Biochemist: The site mixes charged, hydroxyl-bearing and greasy side chains across helices and loops. How does a small protein cover the greasy parts without stripping polar groups of water and leaving them unpaired? The target is the ABC-three component systems C-terminal domain-containing protein from an unclassified Mesorhizobium, possibly just one domain of it, and the partner is a 65-residue minibinder.

Target sequence: MSQVAVLIEKLNAQIQSGEQVDSFIDALQMFVDHREDEEIVGLEDKLAYVGRSDEIKSALKKKELFQKKLMALEPFSSAQKIFAIFLSRIHEVFEAHIMHNGQALDRTSVECVVEEKIINPTIAEIDASVGSDHLLITHTLIKGMIFWLADRCWVRWH

Starting binder: MSRKTIRKIIRELDKLEPESGEEIQEFLEEELAGEEDAEEILEQLRAAIEEEDFDEIFFILFAHA

The two are predicted to dock like this:
Amino acid sequence: MSQVAVLIEKLNAQIQSGEQVDSFIDALQMFVDHREDEEIVGLEDKLAYVGRSDEIKSALKKKELFQKKLMALEPFSSAQKIFAIFLSRIHEVFEAHIMHNGQALDRTSVECVVEEKIINPTIAEIDASVGSDHLLITHTLIKGMIFWLADRCWVRWH
Amino acid sequence: MSRKTIRKIIRELDKLEPESGEEIQEFLEEELAGEEDAEEILEQLRAAIEEEDFDEIFFILFAHA
């Protein structure tokens, strides 16, 4: 049973019992904090920089969707841990395969990496987990996490 | 309508990857058939479906989940 599957079980129990916390755990708070060492700051400017200005409106909506989902589930420590795991995986994939020295991959190559190494594995893990209905992790929400991280300078396409 | 039904609809629509407002309309009418508040939910979605604003469609559906 994966870490995520165990945390989903705990999340369901926390929702049923009403057990809540009132602050972000340290692992999630780390991503909430803005990184400061990038020349191009903010989601819109990053998308424009790599020729993806056509996505800006959609990306802002997906970012907002994730932000709302994060705030709705923030009282449940197991949900915070699940999001921290997913955000960490997204960050690691971007560092390993997308964020390279000085030259952006073309858009199709980036989308292929995102689909194969982030979206598909995450959806497969959620689909294999019992009781994931409250979490509701979809393509749209995973894209929202990516855009949310980009806005906070944790990921970039260039 | 139960939140569980809305969550199922969101998952299935996400996997469908619809290409038109007509495709989404047909899917929702089929999935919501016989549900008590189907007309209300479809009315909330009407403008977004007509404009093929897929992000807004998901945004509205998530609010019911």
């Amino acid at each position: 049973m994966s870490q995520v599957a165990v945390l989903i079980e705990k999340l369901n129990a926390q929702i049923q019992s009403g057990e809540q916390v009132d602050s972000f755990i340290d692992a999630l708070q780390m991503f909430v904090d803005h990184r400061e060492d990038e020349e191009i700051v903010g989601l819109e400017d990053k998308l424009a920089y790599v020729g993806r200005s056509d996505e800006i409106k959609s990306a802002l909506k997906k970012k907002e969707l994730f932000q709302k989902k994060l705030m709705a589930l923030e009282p449940f420590s197991s949900a915070q841990k699940i999001f921290a795991i997913f955000l960490s995986r997204i960050h690691e994939v971007f560092e390993a395969h997308i964020m390279h020295n000085g030259q952006a991959l073309d858009r199709t190559s980036v989308e292929c990496v995102v689909e194969e190494k982030i979206i598909n594995p995450t959806i497969a893990e959620i689909d294999a987990s019992v009781g994931s209905d409250h979490l509701l992790i979809t393509h749209t929400l995973i894209k929202g996490m990516i855009f949310w991280l980009a806005d906070r300078c944790w990921v970039r396409w260039h | 309508m139960s939140r569980k039904t809305i969550r199922k609809i969101i998952r299935e629509l996400d996997k469908l990857e619809p290409e038109s407002g007509e495709e989404i309309q047909e899917f929702l009418e089929e999935e919501l058939a016989g549900e008590e508040d189907a007309e209300e939910i479809l009315e909330q979605l009407r403008a977004a479906i007509e404009e093929e604003d897929f992000d807004e469609i998901f945004f509205i559906l998530f609010a019911h989940a």

Structural biologist: Every structure and binding effect here is computed, and none of these binders has been made or tested. The starting design is the incumbent until a candidate beats it. It has no reliably placed binding mode, so I can't assign contacts to its residues.

Biochemist: Should I prioritize serine in place of Asp55 with leucine in place of Phe59, both in the binder's fourth helix?

Structural biologist: No, predicted binding falls. The pair removes a negative charge and an aromatic ring, but the docking stays uncertain, and I can't apportion the loss.

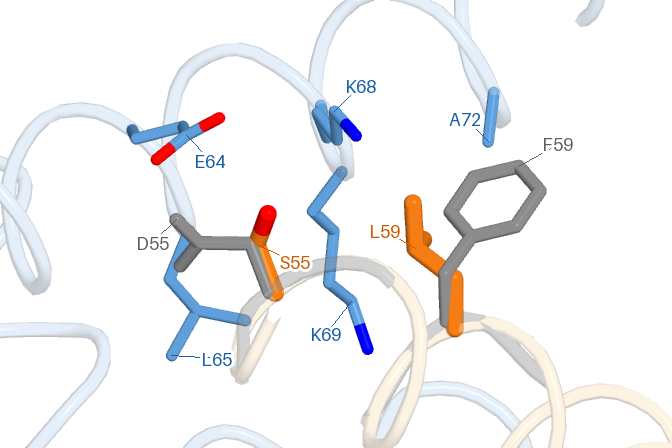
Serine in place of Asp55 and leucine in place of Phe59 near target Leu65 and Lys69, with the old binder overlaid on the new pose, old side chains gray, new ones orange and target residues blue. The close-ups each come from a single predicted structure, whose polar contacts are dashed; the text goes by what most predictions agree on, which may be fewer bonds.

Biochemist: Tighter or looser binding with arginine in place of His64, near the binder's C-terminus?

Structural biologist: Neither, really, as modelled. A longer, dependably positive side chain there does nothing to settle the binder on the target.

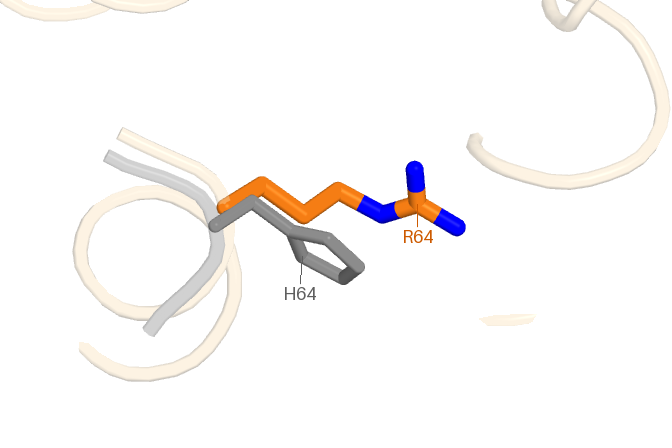
Arginine in place of His64, with no target residue near enough to show.

Biochemist: Is tyrosine in place of Arg7, in the binder's first helix, a downgrade from the incumbent?

Structural biologist: Yes, a predicted downgrade. A flexible cation becomes a neutral ring, but with no trustworthy pose, contacts can't explain the drop.

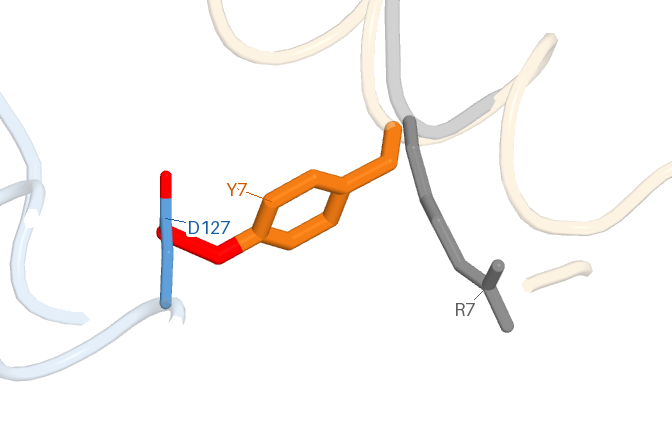
Tyrosine in place of Arg7 near target Asp127, with the old binder overlaid on the new pose.

Biochemist: Tell me if asparagine in place of Lys4, early in that helix, compromises binding.

Structural biologist: No, computed binding holds steady. The binder is still poorly placed, and this positive charge seems dispensable in that state.

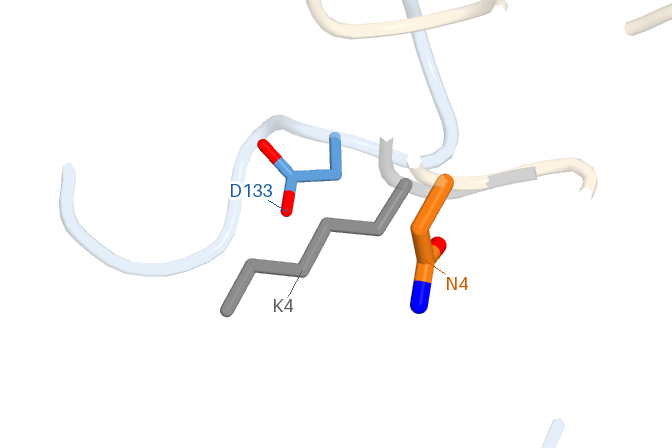
Asparagine in place of Lys4, shown with target Asp133.

Biochemist: Is valine in place of Ile10, also in the first helix, expected to enhance or reduce affinity?

Structural biologist: It's expected to do neither. Valine keeps the branched, hydrophobic character with one carbon fewer, and the docking remains unresolved.

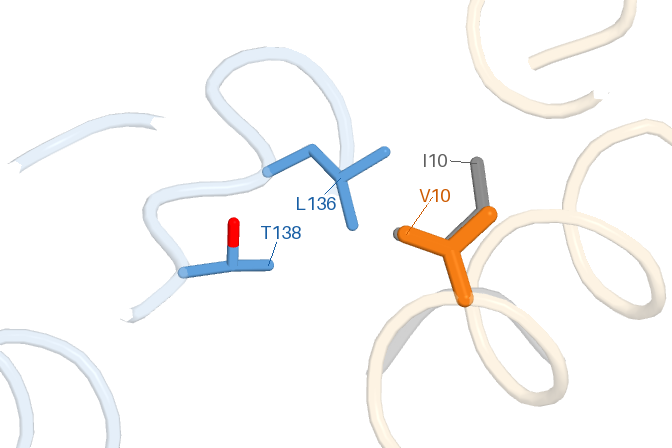
Valine in place of Ile10, shown with target Leu136 and Thr138.

Biochemist: I'm curious whether alanine in place of Phe59 holds the target more firmly than the incumbent does.

Structural biologist: No, about as firmly, by prediction. No clear pose emerges, though losing the whole ring at no cost suggests it contributes little here.

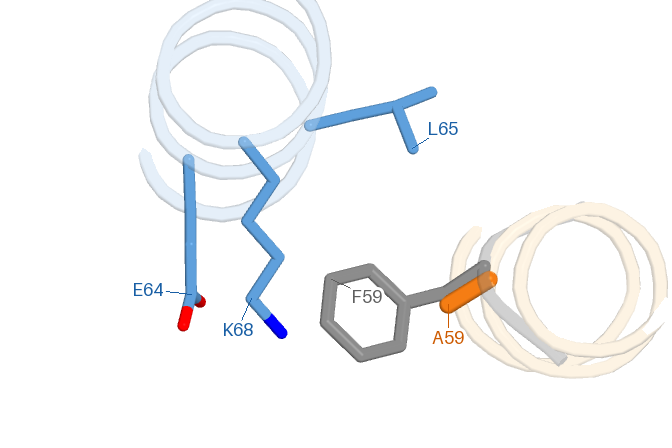
Alanine in place of Phe59, shown with target Glu64, Leu65 and Lys68.

Biochemist: Would you put tyrosine in place of Asp55 high on a list of binders to make?

Structural biologist: No, move it down; modelled binding weakens. This change stands alone, so something favors the small acid over the bulky ring, although the uncertain placement hides what.

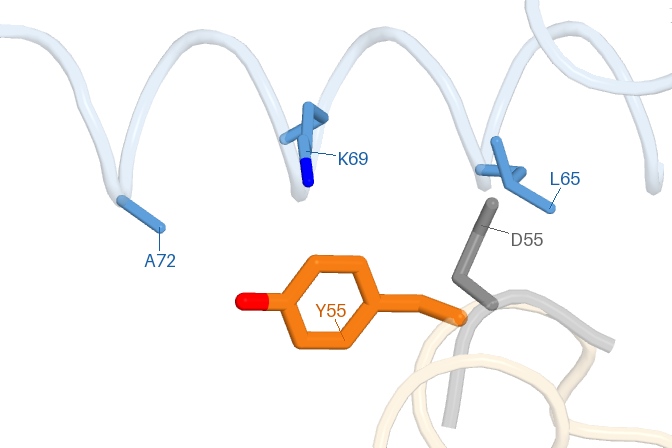
Tyrosine in place of Asp55 near target Leu65, Lys69 and Ala72, with the old binder overlaid on the new pose.

Biochemist: Take glutamine in place of Phe58 with leucine in place of Phe62, a turn apart on the fourth helix. Tighter or looser?

Structural biologist: Neither, in the predictions. Both rings go and the binder still has no definite position. The changes could each be neutral, or they could cancel.

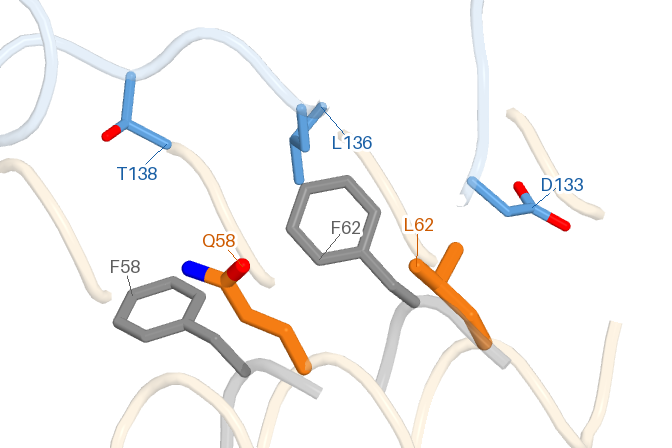
Glutamine in place of Phe58 and leucine in place of Phe62 near target Asp133, Leu136 and Thr138, with the old binder overlaid on the new pose.

Biochemist: Should leucine in place of Phe58, by itself, count as a downgrade?

Structural biologist: No, it's computed to be essentially a lateral move. Exchanging an aromatic hydrophobe for an aliphatic one leaves the pose just as doubtful.

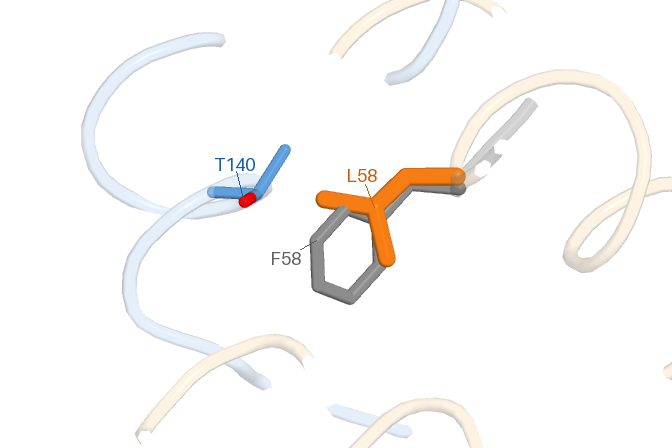
Leucine in place of Phe58, shown with target Thr140.

Biochemist: Does glutamate in place of Asp14, in the first helix, compromise binding?

Structural biologist: No, predicted binding is unaffected. The charge is retained with a little more reach, and no dependable contacts appear.

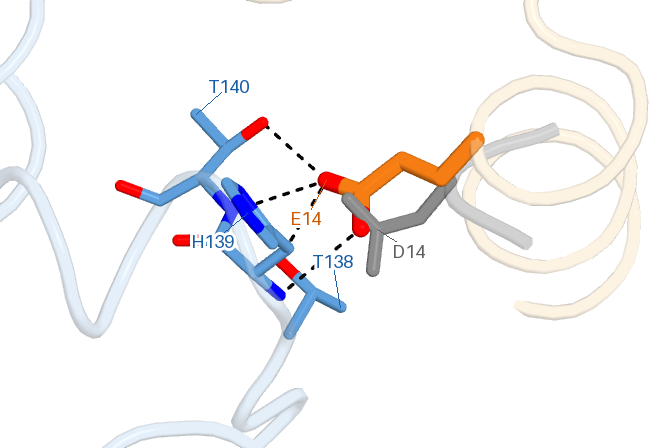
Glutamate in place of Asp14, shown with target Thr138, His139 and Thr140.

Biochemist: Is lysine in place of Glu56, on the fourth helix, likely to be affinity-enhancing or affinity-reducing?

Structural biologist: It's expected to be reducing. A charge reversal could hurt near the target's lysines, but that's only an inference while the binder's position is unknown.

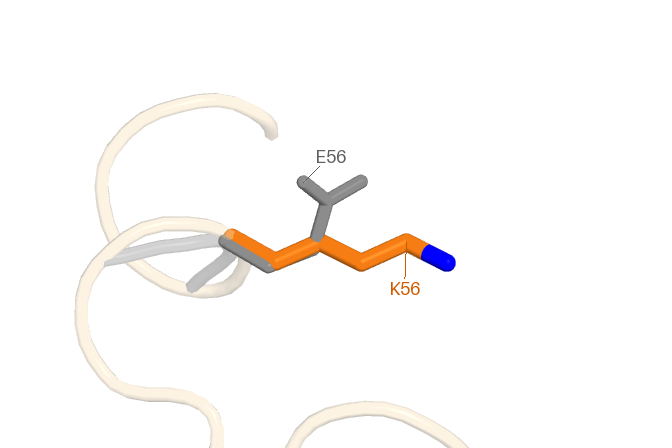
Lysine in place of Glu56, with the old binder overlaid on the new pose and no target residue near enough to show.

Biochemist: What about methionine in place of Arg11, in the first helix, with glutamine in place of Asp53, in a loop? Is the target held more firmly?

Structural biologist: No, less firmly, as modelled. Opposite charges disappear together, and there's no credible interface to show which loss matters.

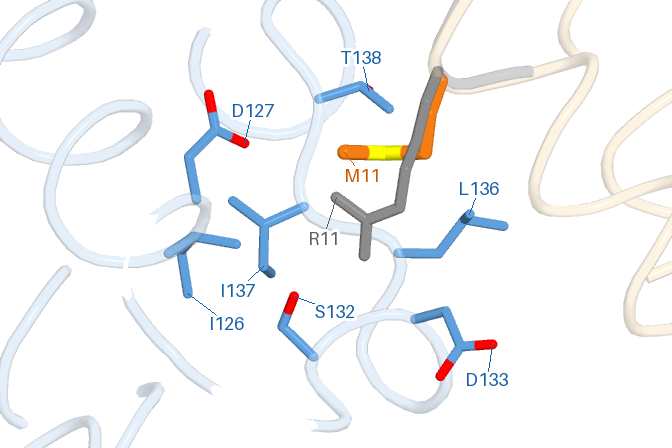
Methionine in place of Arg11, shown with target Asp127, Asp133 and Leu136.

Biochemist: Should I prioritize arginine in place of Glu12, in the first helix, with isoleucine in place of Phe59?

Structural biologist: Yes, predicted binding rises, and this candidate becomes the incumbent. The binder now takes a definite pose, with Ile59 against target Lys61 and Arg12 making no lasting contact with the target. Isoleucine may suit the hydrocarbon stem of that lysine, while arginine could act through overall charge or the binder's own fold. Neither is tried alone, so I can't credit either.

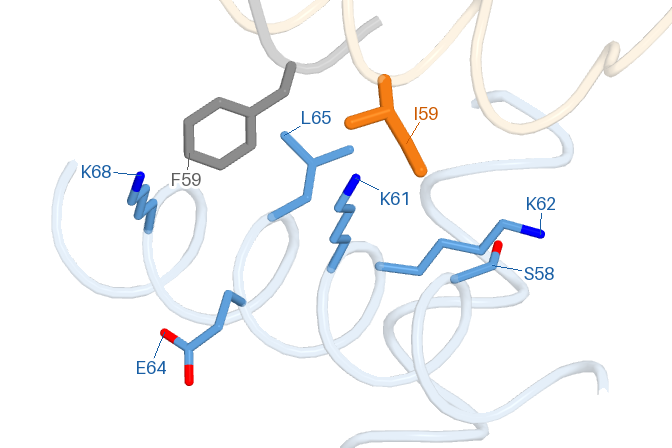
Isoleucine in place of Phe59, shown with target Lys61, Lys62 and Leu65.

Biochemist: In this incumbent, binder Asp55 rests against target Lys62 and forms a salt bridge with it. Tighter or looser with proline in place of Asp55?

Structural biologist: Much looser, by prediction, and the defined pose is lost. Proline can't pair with lysine, and it lacks the backbone NH used in helical hydrogen bonding. Since tyrosine also does poorly here, I suspect the missing carboxylate matters, with helix distortion perhaps adding to it.

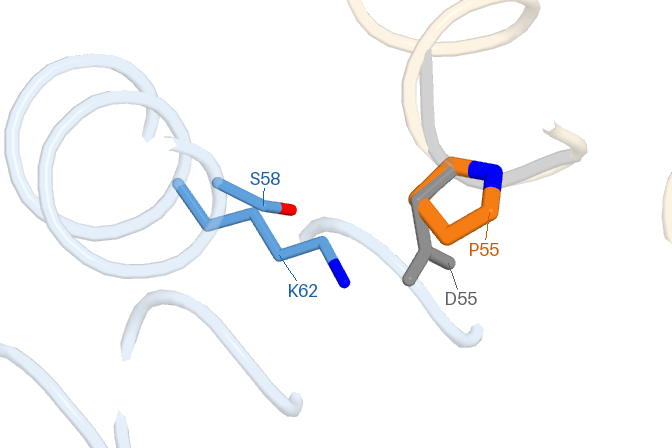
Proline in place of Asp55 near target Ser58 and Lys62, with the variant overlaid on the earlier design's pose.

Biochemist: Binder Phe58 lies against target Thr140. Is glutamine in place of Phe58 a downgrade from the incumbent?

Structural biologist: No, it's a large predicted upgrade, and we carry it forward. Gln58 hydrogen-bonds to target Thr138 and sits against both Thr138 and Thr140. Binder Phe62 leaves Thr140, while binder Asp55 now touches that threonine, hydrogen-bonds to it and gains a salt bridge to target Lys143.

The likely reason is that a slimmer amide can satisfy a threonine hydroxyl, which a phenyl ring mostly just covers, while letting Asp55 approach. The same glutamine brings no gain alongside Leu62 in the starting design, so its benefit apparently depends on the surrounding sequence.

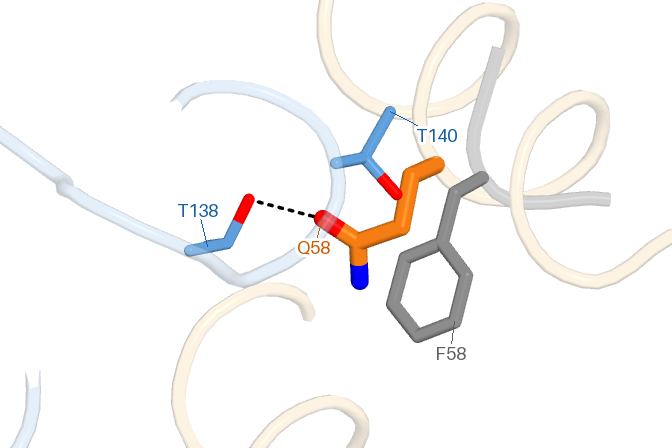
Glutamine in place of Phe58, shown with target Thr138 and Thr140.

Biochemist: Binder Asp55 now engages target Lys62, Thr140 and Lys143, and binder Phe62 nestles against target Leu65, Leu136 and Thr138. Tell me if tyrosine in place of Asp55 with methionine in place of Phe62 compromises binding.

Structural biologist: Yes, computed binding is badly compromised, and the binder no longer docks convincingly. Tyrosine can't make the salt bridges, and methionine is a narrower, floppier cover for the hydrophobic patch. Tyrosine's earlier result makes it a suspect, but methionine may share the blame.

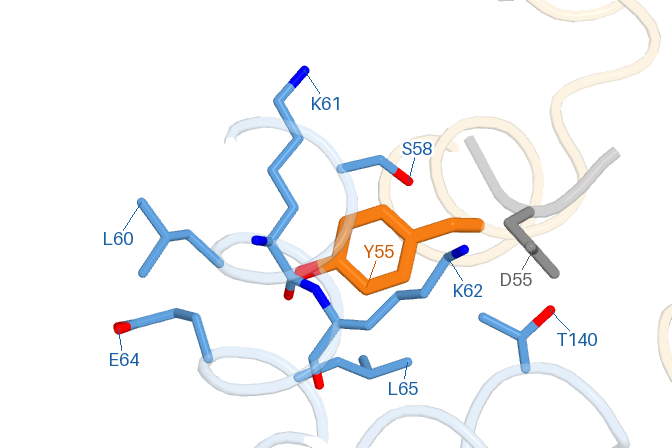
Tyrosine in place of Asp55 near target Lys61, Lys62 and Thr140, with the variant overlaid on the earlier design's pose.

Biochemist: Binder Phe54, also in the fourth helix, only grazes target Thr140, while Gln58 touches both threonines and bonds to Thr138. Is methionine in place of Phe54 with methionine in place of Gln58 expected to enhance or reduce affinity?

Structural biologist: It's expected to reduce it sharply. Met54 has no persistent target contact. Met58 touches Thr140 but not Thr138, and binder Asp55 loses its hold on Thr140 and Lys143. Methionine is about glutamine's size but lacks the amide, so the polar network probably needs more than a matching shape. Losing the Phe54 ring could also contribute.

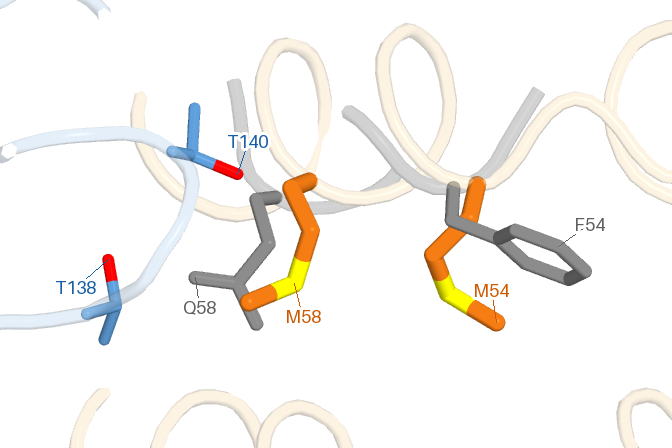
Methionine in place of Gln58 and of Phe54, shown with target Thr138 and Thr140.

Biochemist: Binder Glu17, in the loop after the first helix, leans on target His139. Does glutamine in place of Glu17 hold the target more firmly than the incumbent does?

Structural biologist: Yes, more firmly in the predictions, so it takes over. Gln17 keeps that contact and adds a hydrogen bond to His139, although binder Lys15 loses its salt bridge to target Asp127. An amide can donate as well as accept hydrogen bonds and costs less to desolvate than a carboxylate, which may suit this histidine.

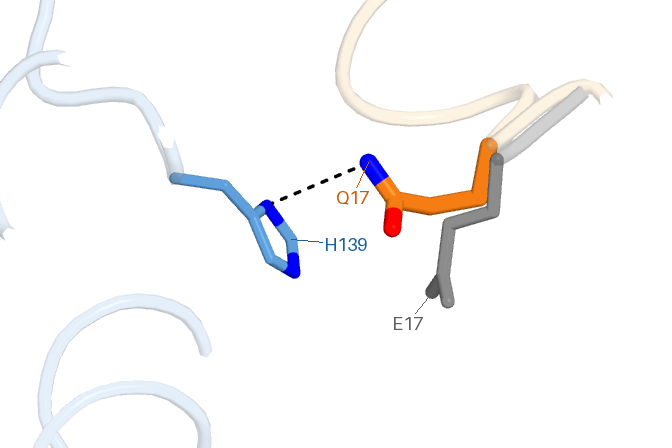
Glutamine in place of Glu17, shown with target His139.

Biochemist: Which design comes out best overall?

Structural biologist: That one, carrying Arg12, Gln17, Gln58 and Ile59. It has a confidently modelled interface and is predicted to bind far better than the start.

Final binder: MSRKTIRKIIRRLDKLQPESGEEIQEFLEEELAGEEDAEEILEQLRAAIEEEDFDEIQIILFAHA

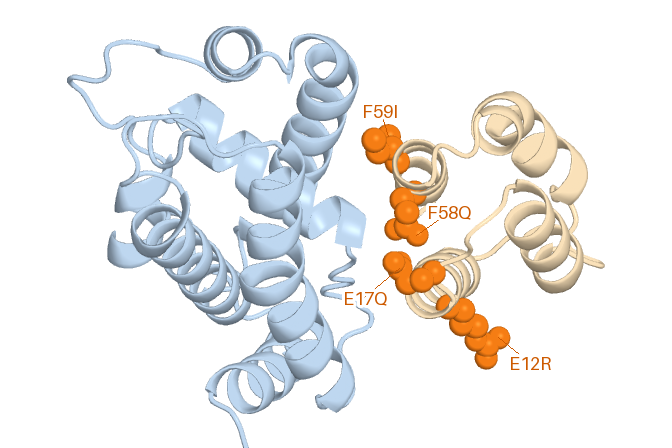
The whole final complex, with the target pale blue, the binder pale orange and side chains that differ from the start as orange spheres.

Biochemist: So what does this target want from a binder?

Structural biologist: The predictions favor a polar core flanked by hydrophobic packing. On the binder's fourth helix, that means a small acid at 55 for target Lys62, Thr140 and Lys143, and an amide at 58 for Thr138. Beside them, Glu56 forms a salt bridge with target Lys61, Ile59 lies against the same lysine, and Phe62 covers Leu65, Leu136 and Thr138.

From the first helix, binder Arg7 and Ile10 meet target Leu136, while Asp14 touches Thr138 and hydrogen-bonds to His139, including its backbone. A neutral amide at binder position 17 is favored for that histidine too. Several of these preferences rest mainly on the final model, and changes tolerated before a pose emerges may not be tolerated afterward.

The predictions argue against proline or tyrosine at 55, lysine at 56, tyrosine at 7, and a greasy side chain at 58 once the binder is seated. Around the target's threonines and histidine, they favor side chains that offer hydrogen bonds as well as cover.